Mutating a minibinder against a Microcoleus DUF6745 protein

An asparagine on one of the target's helices sits at the heart of this site, ringed by polar side chains from the binder. The target is a DUF6745 domain-containing protein from an unclassified Microcoleus, and the binder has 71 residues. All structures and outcomes here are computed predictions, untested by experiment.

Target sequence: MSQTKVKKLTPAQEALIRVYRDKWKAIALSTGPIDRSQAAETITLAYRAIGKPAPEIIFCDRPYQAANIIASHADKPRSHLRSQLESKLRSELEKQLLTCLRGQLENQLKRQLQNQLENELYTQLQSQLWSPLRDHLAMEIASKLPIDLRGQRARYLHYTHLNKQLDNCIQPELWASGGSLLDFCISVLNCAHSYGNIWTIFQSLVKTCGWIFPYDKVCVVCEKPIALSADSNHRLHAGSSTRRTICRRFGDLRLSRRDFTRMVRPPATPRVAV

Starting binder: MKYRLFLQRFESGRFTVFIFYEDGSLDVFTYFRPPRFFGKEDDEDEILEELREKLEELGYDEDIPLEEVEE

Predicted complex (target, then binder):
Amino acid sequence: MSQTKVKKLTPAQEALIRVYRDKWKAIALSTGPIDRSQAAETITLAYRAIGKPAPEIIFCDRPYQAANIIASHADKPRSHLRSQLESKLRSELEKQLLTCLRGQLENQLKRQLQNQLENELYTQLQSQLWSPLRDHLAMEIASKLPIDLRGQRARYLHYTHLNKQLDNCIQPELWASGGSLLDFCISVLNCAHSYGNIWTIFQSLVKTCGWIFPYDKVCVVCEKPIALSADSNHRLHAGSSTRRTICRRFGDLRLSRRDFTRMVRPPATPRVAV
Amino acid sequence: MKYRLFLQRFESGRFTVFIFYEDGSLDVFTYFRPPRFFGKEDDEDEILEELREKLEELGYDEDIPLEEVEE
């Protein structure tokens, strides 16, 4: 029972806010290759946490490859494990931490931690992670449009079908901003012991896994995206995310046309609304 | 170039917009709101408004309707 709520951080604890925010930023922005052995172990534990036996685990490089693997797999159940895993792993932690925060922290400190950890990291990741991930998913959907389809309706139906397959996807990097807050509360403030196995699985998913396509008998795990705006390896080859973003914003059809040929993506010119 | 916008919604809260151009070409835009641990519940109408704002930032005309697609 928490009879005395924490009102303020010590100076040492205050200094750790930036440390934990930067730790989880680095985790969220990390690129491949993933540790596939550790990822497979984590997936097995996650399935066990929802009462499921370990699946066949298949690794791939890109989300479209995962969709193809799923579409051709003999035991392809529908996309119902995403919700079960998210509920167990993310929502349960959120609920337990919220109970801990209300019982152990003064409201003013809780607001400070939410702002300086979760909200600050969320804001920092807008351009560095969320936007590139949305663009990456869109490019993966577009890259495989069969050119021989009749009319816009046929192309549309293919994209909607692919999108349904991709909807059963867990993107653990999206949890990093909340992870920074959880980690600080658990590790620095010693909140709650009940997080045990679930907290370990959560951390390992965010740290070691790319995108996860979980089904009853098969789970496909993608490598983390190679090209983020901060990835210096891609800058050596002049393929920076900043340059791609600028080209995409102004509708550089020359790059989009080359990408479309390999990715089945049409040349596009974003229009300025006038 | 004239175009039409088609919207697909998903139970996950994700949206996909297909942009069909009159020359037969196609572009795809996806949108989702990253989760927060202590934010309020996702409101689909708020996320859709964010989607429209992003489309306008990309140059798509706000007067062109987002036509819904049935699966």
């Amino acid at each position: 029972m928490s009879q005395t709520k924490v009102k303020k951080l010590t100076p040492a604890q205050e200094a750790l806010i930036r440390v934990y925010r930067d730790k989880w930023k680095a985790i969220a922005l990390s690129t491949g290759p993933i540790d596939r052995s550790q990822a497979a172990e984590t997936i097995t534990l996650a399935y066990r946490a929802i009462g499921k036996p370990a699946p066949e685990i298949i690794f791939c490089d890109r989300p479209y490859q995962a969709a193809n693997i799923i579409a051709s797999h003999a035991d392809k159940p529908r996309s119902h494990l995403r919700s079960q895993l998210e509920s167990k792993l993310r929502s349960e932690l959120e609920k337990q931490l919220l109970t801990c925060l209300r019982g152990q922290l003064e409201n003013q400190l809780k607001r400070q931690l939410q702002n300086q950890l979760e909200n600050e990291l969320y804001t920092q990741l807008q351009s560095q992670l969320w936007s590139p991930l949305r663009d990456h998913l869109a490019m993966e959907i577009a890259s495989k449009l069969p050119i021989d389809l009749r009319g816009q309706r046929a192309r549309y139906l293919h994209y909607t079908h692919l999108n349904k397959q991709l909807d059963n996807c867990i993107q653990p990097e999206l949890w990093a901003s909340g992870g920074s807050l959880l980690d600080f509360c658990i590790s620095v403030l010693n909140c709650a012991h009940s997080y045990g196995n679930i907290w370990t699985i959560f951390q390992s998913l965010v740290k070691t896994c790319g995108w996860i396509f979980p089904y009853d008998k098969v789970c496909v795990v993608c490598e983390k995206p190679i090209a983020l705006s901060a990835d210096s390896n891609h800058r050596l080859h002049a393929g920076s995310s900043t340059r791609r973003t600028i080209c995409r914003r102004f509708g550089d059809l020359r790059l989009s046309r080359r990408d479309f040929t390999r990715m089945v993506r049409p040349p596009a010119t974003p229009r300025v609304a006038v | 170039m004239k175009y039409r916008l088609f919207l697909q919604r998903f139970e996950s809260g994700r949206f996909t917009v297909f942009i069909f151009y009159e020359d037969g070409s196609l572009d795809v835009f996806t949108y989702f709101r990253p989760p927060r641990f202590f934010g309020k519940e996702d409101d689909e109408d708020e996320i859709l408004e964010e989607l429209r704002e992003k489309l306008e930032e990309l140059g798509y005309d706000e007067d062109i309707p987002l036509e819904e697609v049935e699966e």

The asparagine is target N163. The binder lays a three-stranded sheet across it and nearby target Y156, Y159 and T160, while a loop carries binder F37 and F38 into a largely hydrophobic pocket. Each trial mutates the current lead, the best binder so far, and is compared with it.

Trial 1. Problem: Do S25V, V28A and L58V together improve or worsen predicted binding? Solution: They worsen it. In the third strand, binder V28 rests against target A138, I141 and A142, contacts that the shorter alanine loses. Binder V25 gains a backbone hydrogen bond to target Q152, while helix position 58 loses a glancing contact. Lost hydrophobic packing is a plausible cause, though no mutation is isolated.

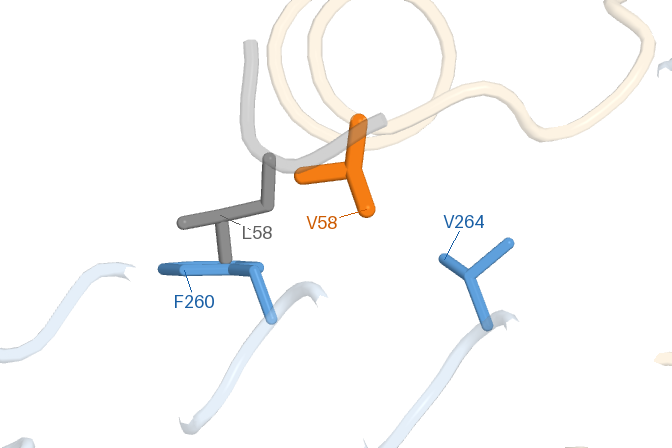
L58V near target F260 and V264, with the old side chain gray, the new one orange and target residues blue. Only one of the repeated predictions is pictured each time, with dashes for its possible hydrogen bonds; the discussion ignores those that don't recur across predictions.

Trial 2. Problem: Do M1E, F32L and R36M leave affinity intact? Solution: No, predicted affinity drops. In the binder's loop, L32 loses phenylalanine's packing on target R134 and L174 and its backbone hydrogen bond to R134. M36 still touches target Y122 but gives up arginine's hydrogen bond to target N119. Binder E1 only grazes the target. Either loop change could be responsible.

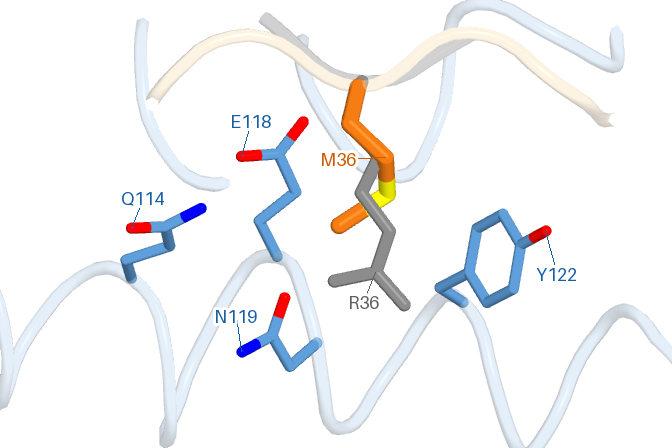
R36M with target Q114, E118, N119 and Y122.

Trial 3. Problem: What is the binding outcome of F18L? Solution: Impaired binding is predicted. Binder F18, in the middle strand, lies against target Y156, Y159 and T160. Leucine keeps both tyrosines but loses T160, and the binder shifts. A broad ring probably covers this patch better than a shorter, branched side chain.

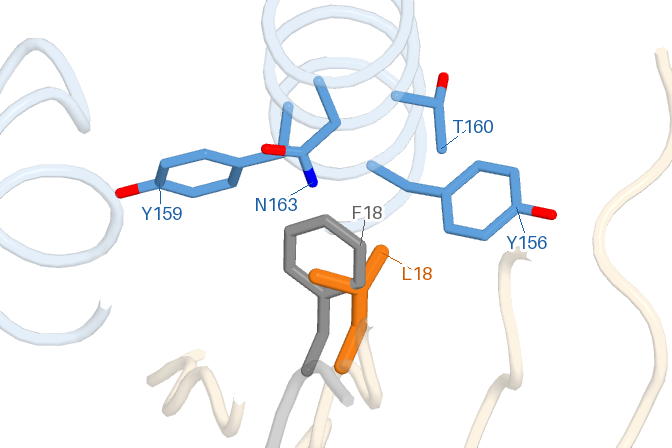
F18L with target Y156, Y159, T160 and N163.

Trial 4. Problem: Does P34I strengthen or weaken the binder's hold on the target? Solution: It is predicted to weaken it. The binder's loop proline nestles against target Y122, W130 and L174. Isoleucine trades W130 for target L125 and Q126, and binder R14 loses a hydrogen bond to target N163 as the binder moves. Proline's rigid ring may help hold the loop in shape.

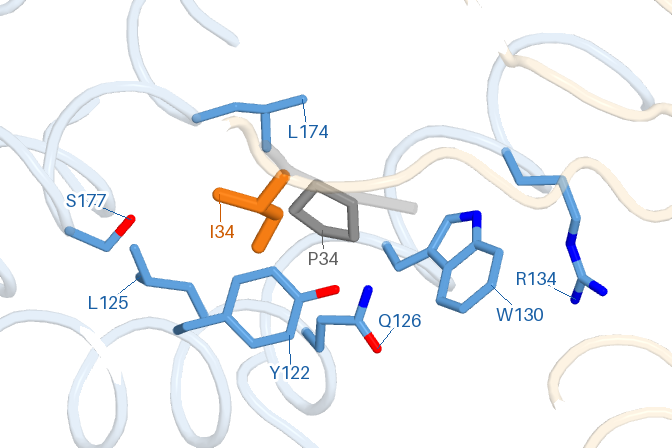
P34I with target Y122, L125, Q126, W130 and L174.

Trial 5. Problem: Do Q8S, F10W and R33M leave affinity unchanged? Solution: No, predicted affinity falls sharply. In the first strand, binder Q8 touches target T160 and hydrogen-bonds to N163, whereas the shorter serine reaches neither. Binder W10 keeps phenylalanine's contacts and adds target T160, and M33 drops only faint loop contacts. The lost hydrogen bond or tryptophan's bulk may be to blame.

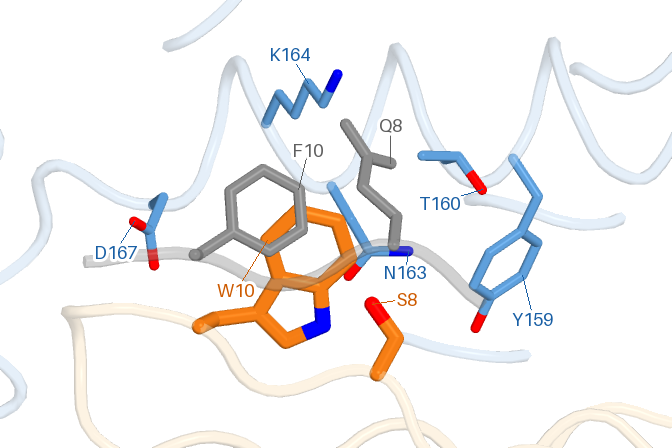
F10W and Q8S with target T160, N163, K164 and D167.

Trial 6. Problem: How does binding fare with F18M? Solution: It is predicted to weaken. Methionine reaches the same target residues as phenylalanine, Y156, Y159 and T160, but the binder shifts and its V28 leaves target I141 and A142. Together with F18L, this suggests that a rigid ring seats the sheet better than an aliphatic chain.

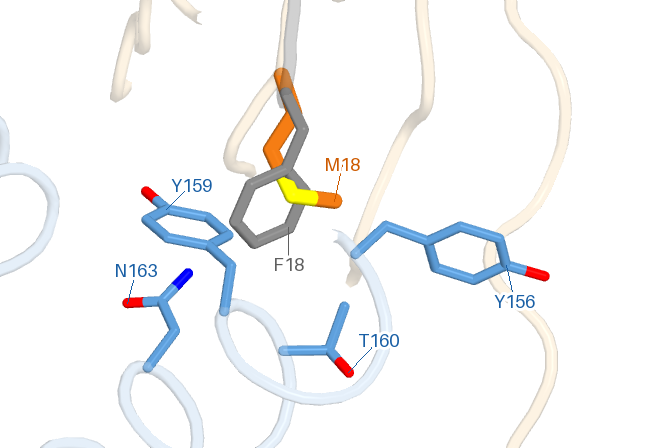
F18M with target Y156, Y159, T160 and N163.

Trial 7. Problem: Does F20Y improve or worsen binding? Solution: It is computed to worsen it. At this middle-strand position, both rings lie against target Q152 and Y156, and the added hydroxyl makes no hydrogen bond to the target. The binder moves, but the contacts do not explain the decline.

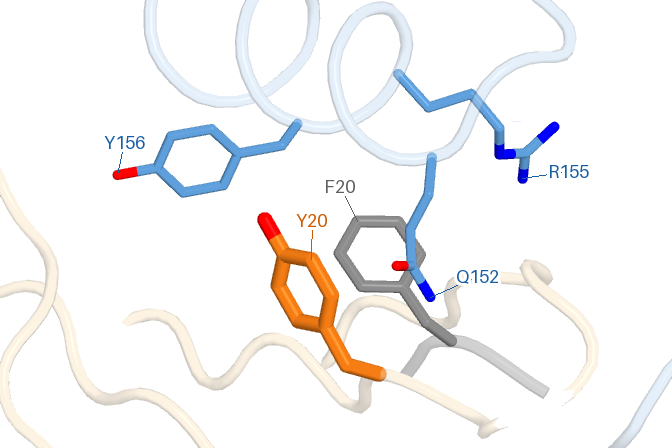
F20Y with target Q152, R155 and Y156.

Trial 8. Problem: Do F18Y, F20I and V28L leave affinity intact? Solution: No, predicted affinity actually increases. Binder Y18 keeps the ring's packing and adds a hydrogen bond to target N163. Binder I20 still meets target Q152 and Y156, while L28 holds target A138 and I141 and exchanges A142 for Y159. The binder's backbone at G24 and S25 also gains hydrogen bonds to target Q152. The new hydroxyl seems well placed, but no single mutation can take the credit. All three enter the current lead.

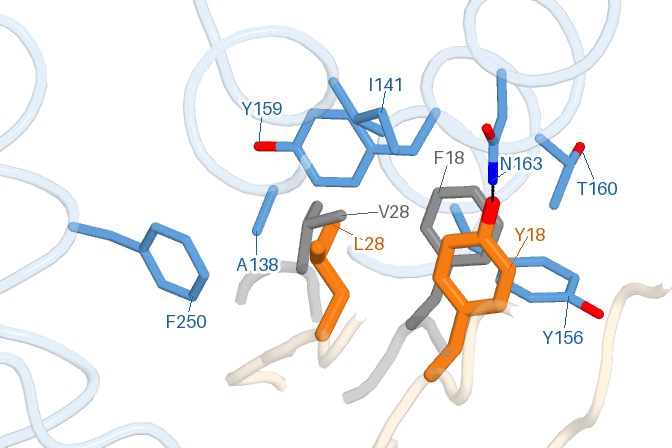
V28L and F18Y with target A138, I141, Y156, Y159, T160 and N163.

Trial 9. Problem: What is the binding outcome of M1Q, Q8S and D23M? Solution: Severely impaired binding is predicted, with no reliable placement of the binder. Beforehand, binder M1 and D23 make no lasting target contact, whereas Q8 hydrogen-bonds to target N163 and the backbone of T160. Q8S also appears in trial 5, making it the leading suspect, although neither trial isolates it.

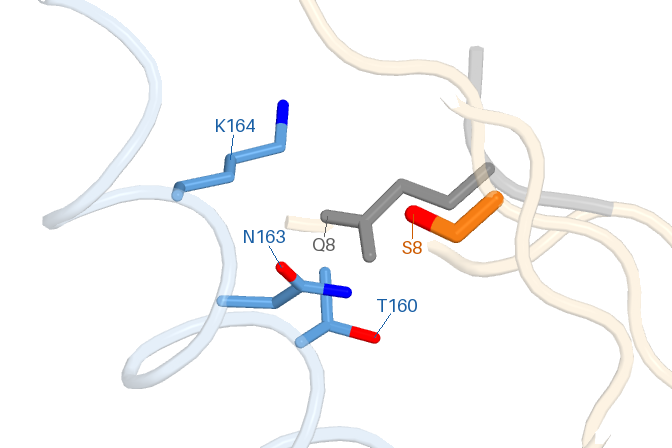
Q8S with target T160, N163 and K164.

Trial 10. Problem: Do I20L, Y21R and L58R help or harm binding? Solution: They harm predicted binding greatly. Binder L20 keeps isoleucine's partners, and R21 preserves the backbone hydrogen bond to target Q152. Binder R58, on the helix, even adds a salt bridge to target D135. The binder shifts, but these contacts offer no clear reason for the loss.

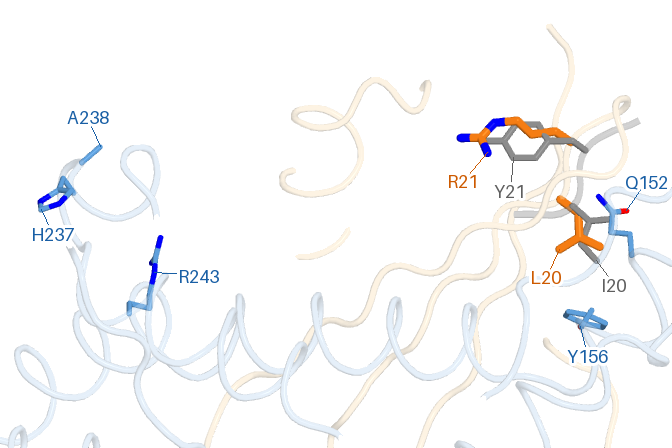
I20L and Y21R with target Q152, Y156, H237, A238 and R243.

Trial 11. Problem: Does I20L alone leave affinity unchanged? Solution: No, predicted affinity rises. Leucine meets target Q152 and Y156 just as isoleucine does, and binder G24 even loses its backbone hydrogen bond to Q152. The contacts do not explain the gain, though leucine's different branching may fit better. The decline in trial 10 therefore probably involves one or both arginines. I20L joins the current lead.

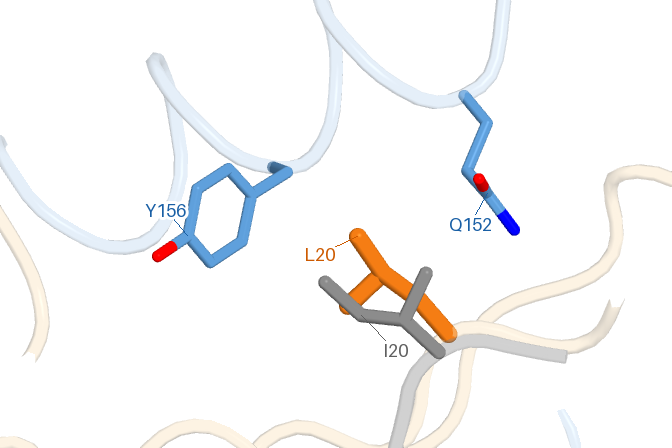
I20L with target Q152 and Y156.

Trial 12. Problem: How does binding respond to F6N, F10H and P34F? Solution: It is predicted to be far weaker. In the first strand, binder N6 stays against target Y156 and adds a hydrogen bond, while H10 loses target K164. In the loop, binder F34 touches more of the target than proline does. However, binder Q8 and T16 both lose their hydrogen bonds to target N163, which may outweigh the new contacts.

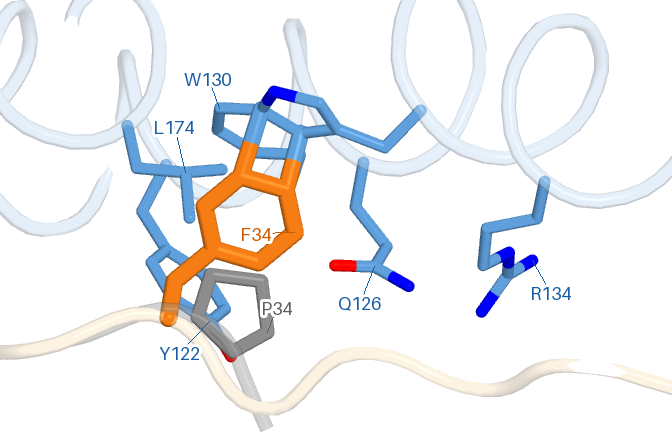
P34F with target Y122, Q126, W130, R134 and L174.

Trial 13. Problem: Does Y18L improve or worsen binding? Solution: It worsens predicted binding by a wide margin. Leucine keeps target Y156 and Y159 but loses both the T160 contact and the hydrogen bond to N163. As the binder shifts, its R14 also loses the salt bridge to target D167. This echoes trial 3 and suggests that both ring and hydroxyl contribute.

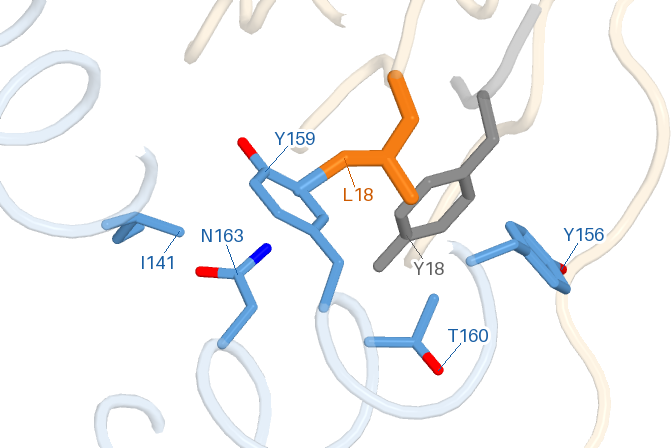
Y18L with target I141, Y156, Y159, T160 and N163.

Trial 14. Problem: Does D45E leave affinity intact? Solution: Yes, predicted affinity is about the same. Neither acid at this position on the binder's helix makes lasting contact with the target, so the extra methylene probably matters little. The mutation is not carried forward.

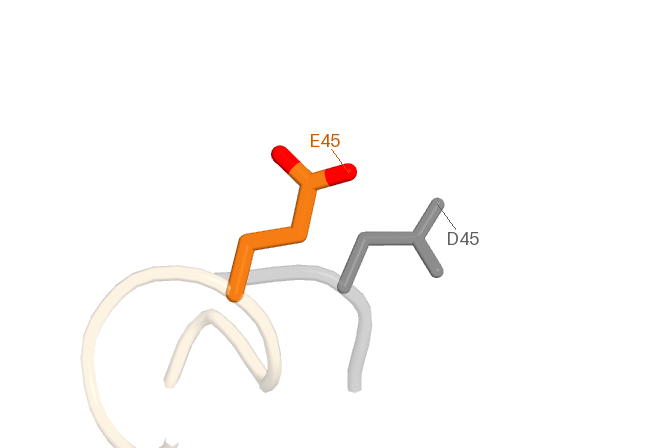
D45E, with no target residue close enough to be drawn.

The best design overall comes from trial 11 and differs from the start by F18Y, F20L and V28L. Its predicted binding is far better than the starting binder's, and its interface is modelled with confidence.

Final binder: MKYRLFLQRFESGRFTVYILYEDGSLDLFTYFRPPRFFGKEDDEDEILEELREKLEELGYDEDIPLEEVEE

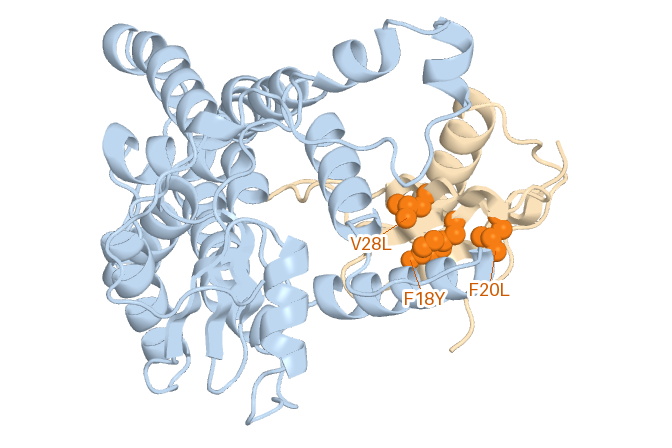
The final complex, with the target pale blue, the binder pale orange and side chains that differ from the start as orange spheres.

What does this target want from a binder? The predictions favor an aromatic ring at binder position 18, with tyrosine covering target Y156, Y159 and T160 while hydrogen-bonding to N163. They favor keeping the polar network of binder Q8, R14 and T16 around target N163, along with R14's salt bridge to D167. At binder position 20, leucine is preferred to isoleucine, and the best design also has leucine at 28, against target A138 and I141.

In the binder's loop, the predictions favor retaining P34, and more tentatively F32 and R36. Binder F37 and F38 fill the pocket lined by target L97, L98, L101, L181, L182 and F202, though no trial probes them. The models argue against aliphatic side chains at binder position 18, tyrosine at 20 and isoleucine at 34. Serine at 8, alanine at 28 and arginine at 21 or 58 also merit caution, on evidence from combined mutations only.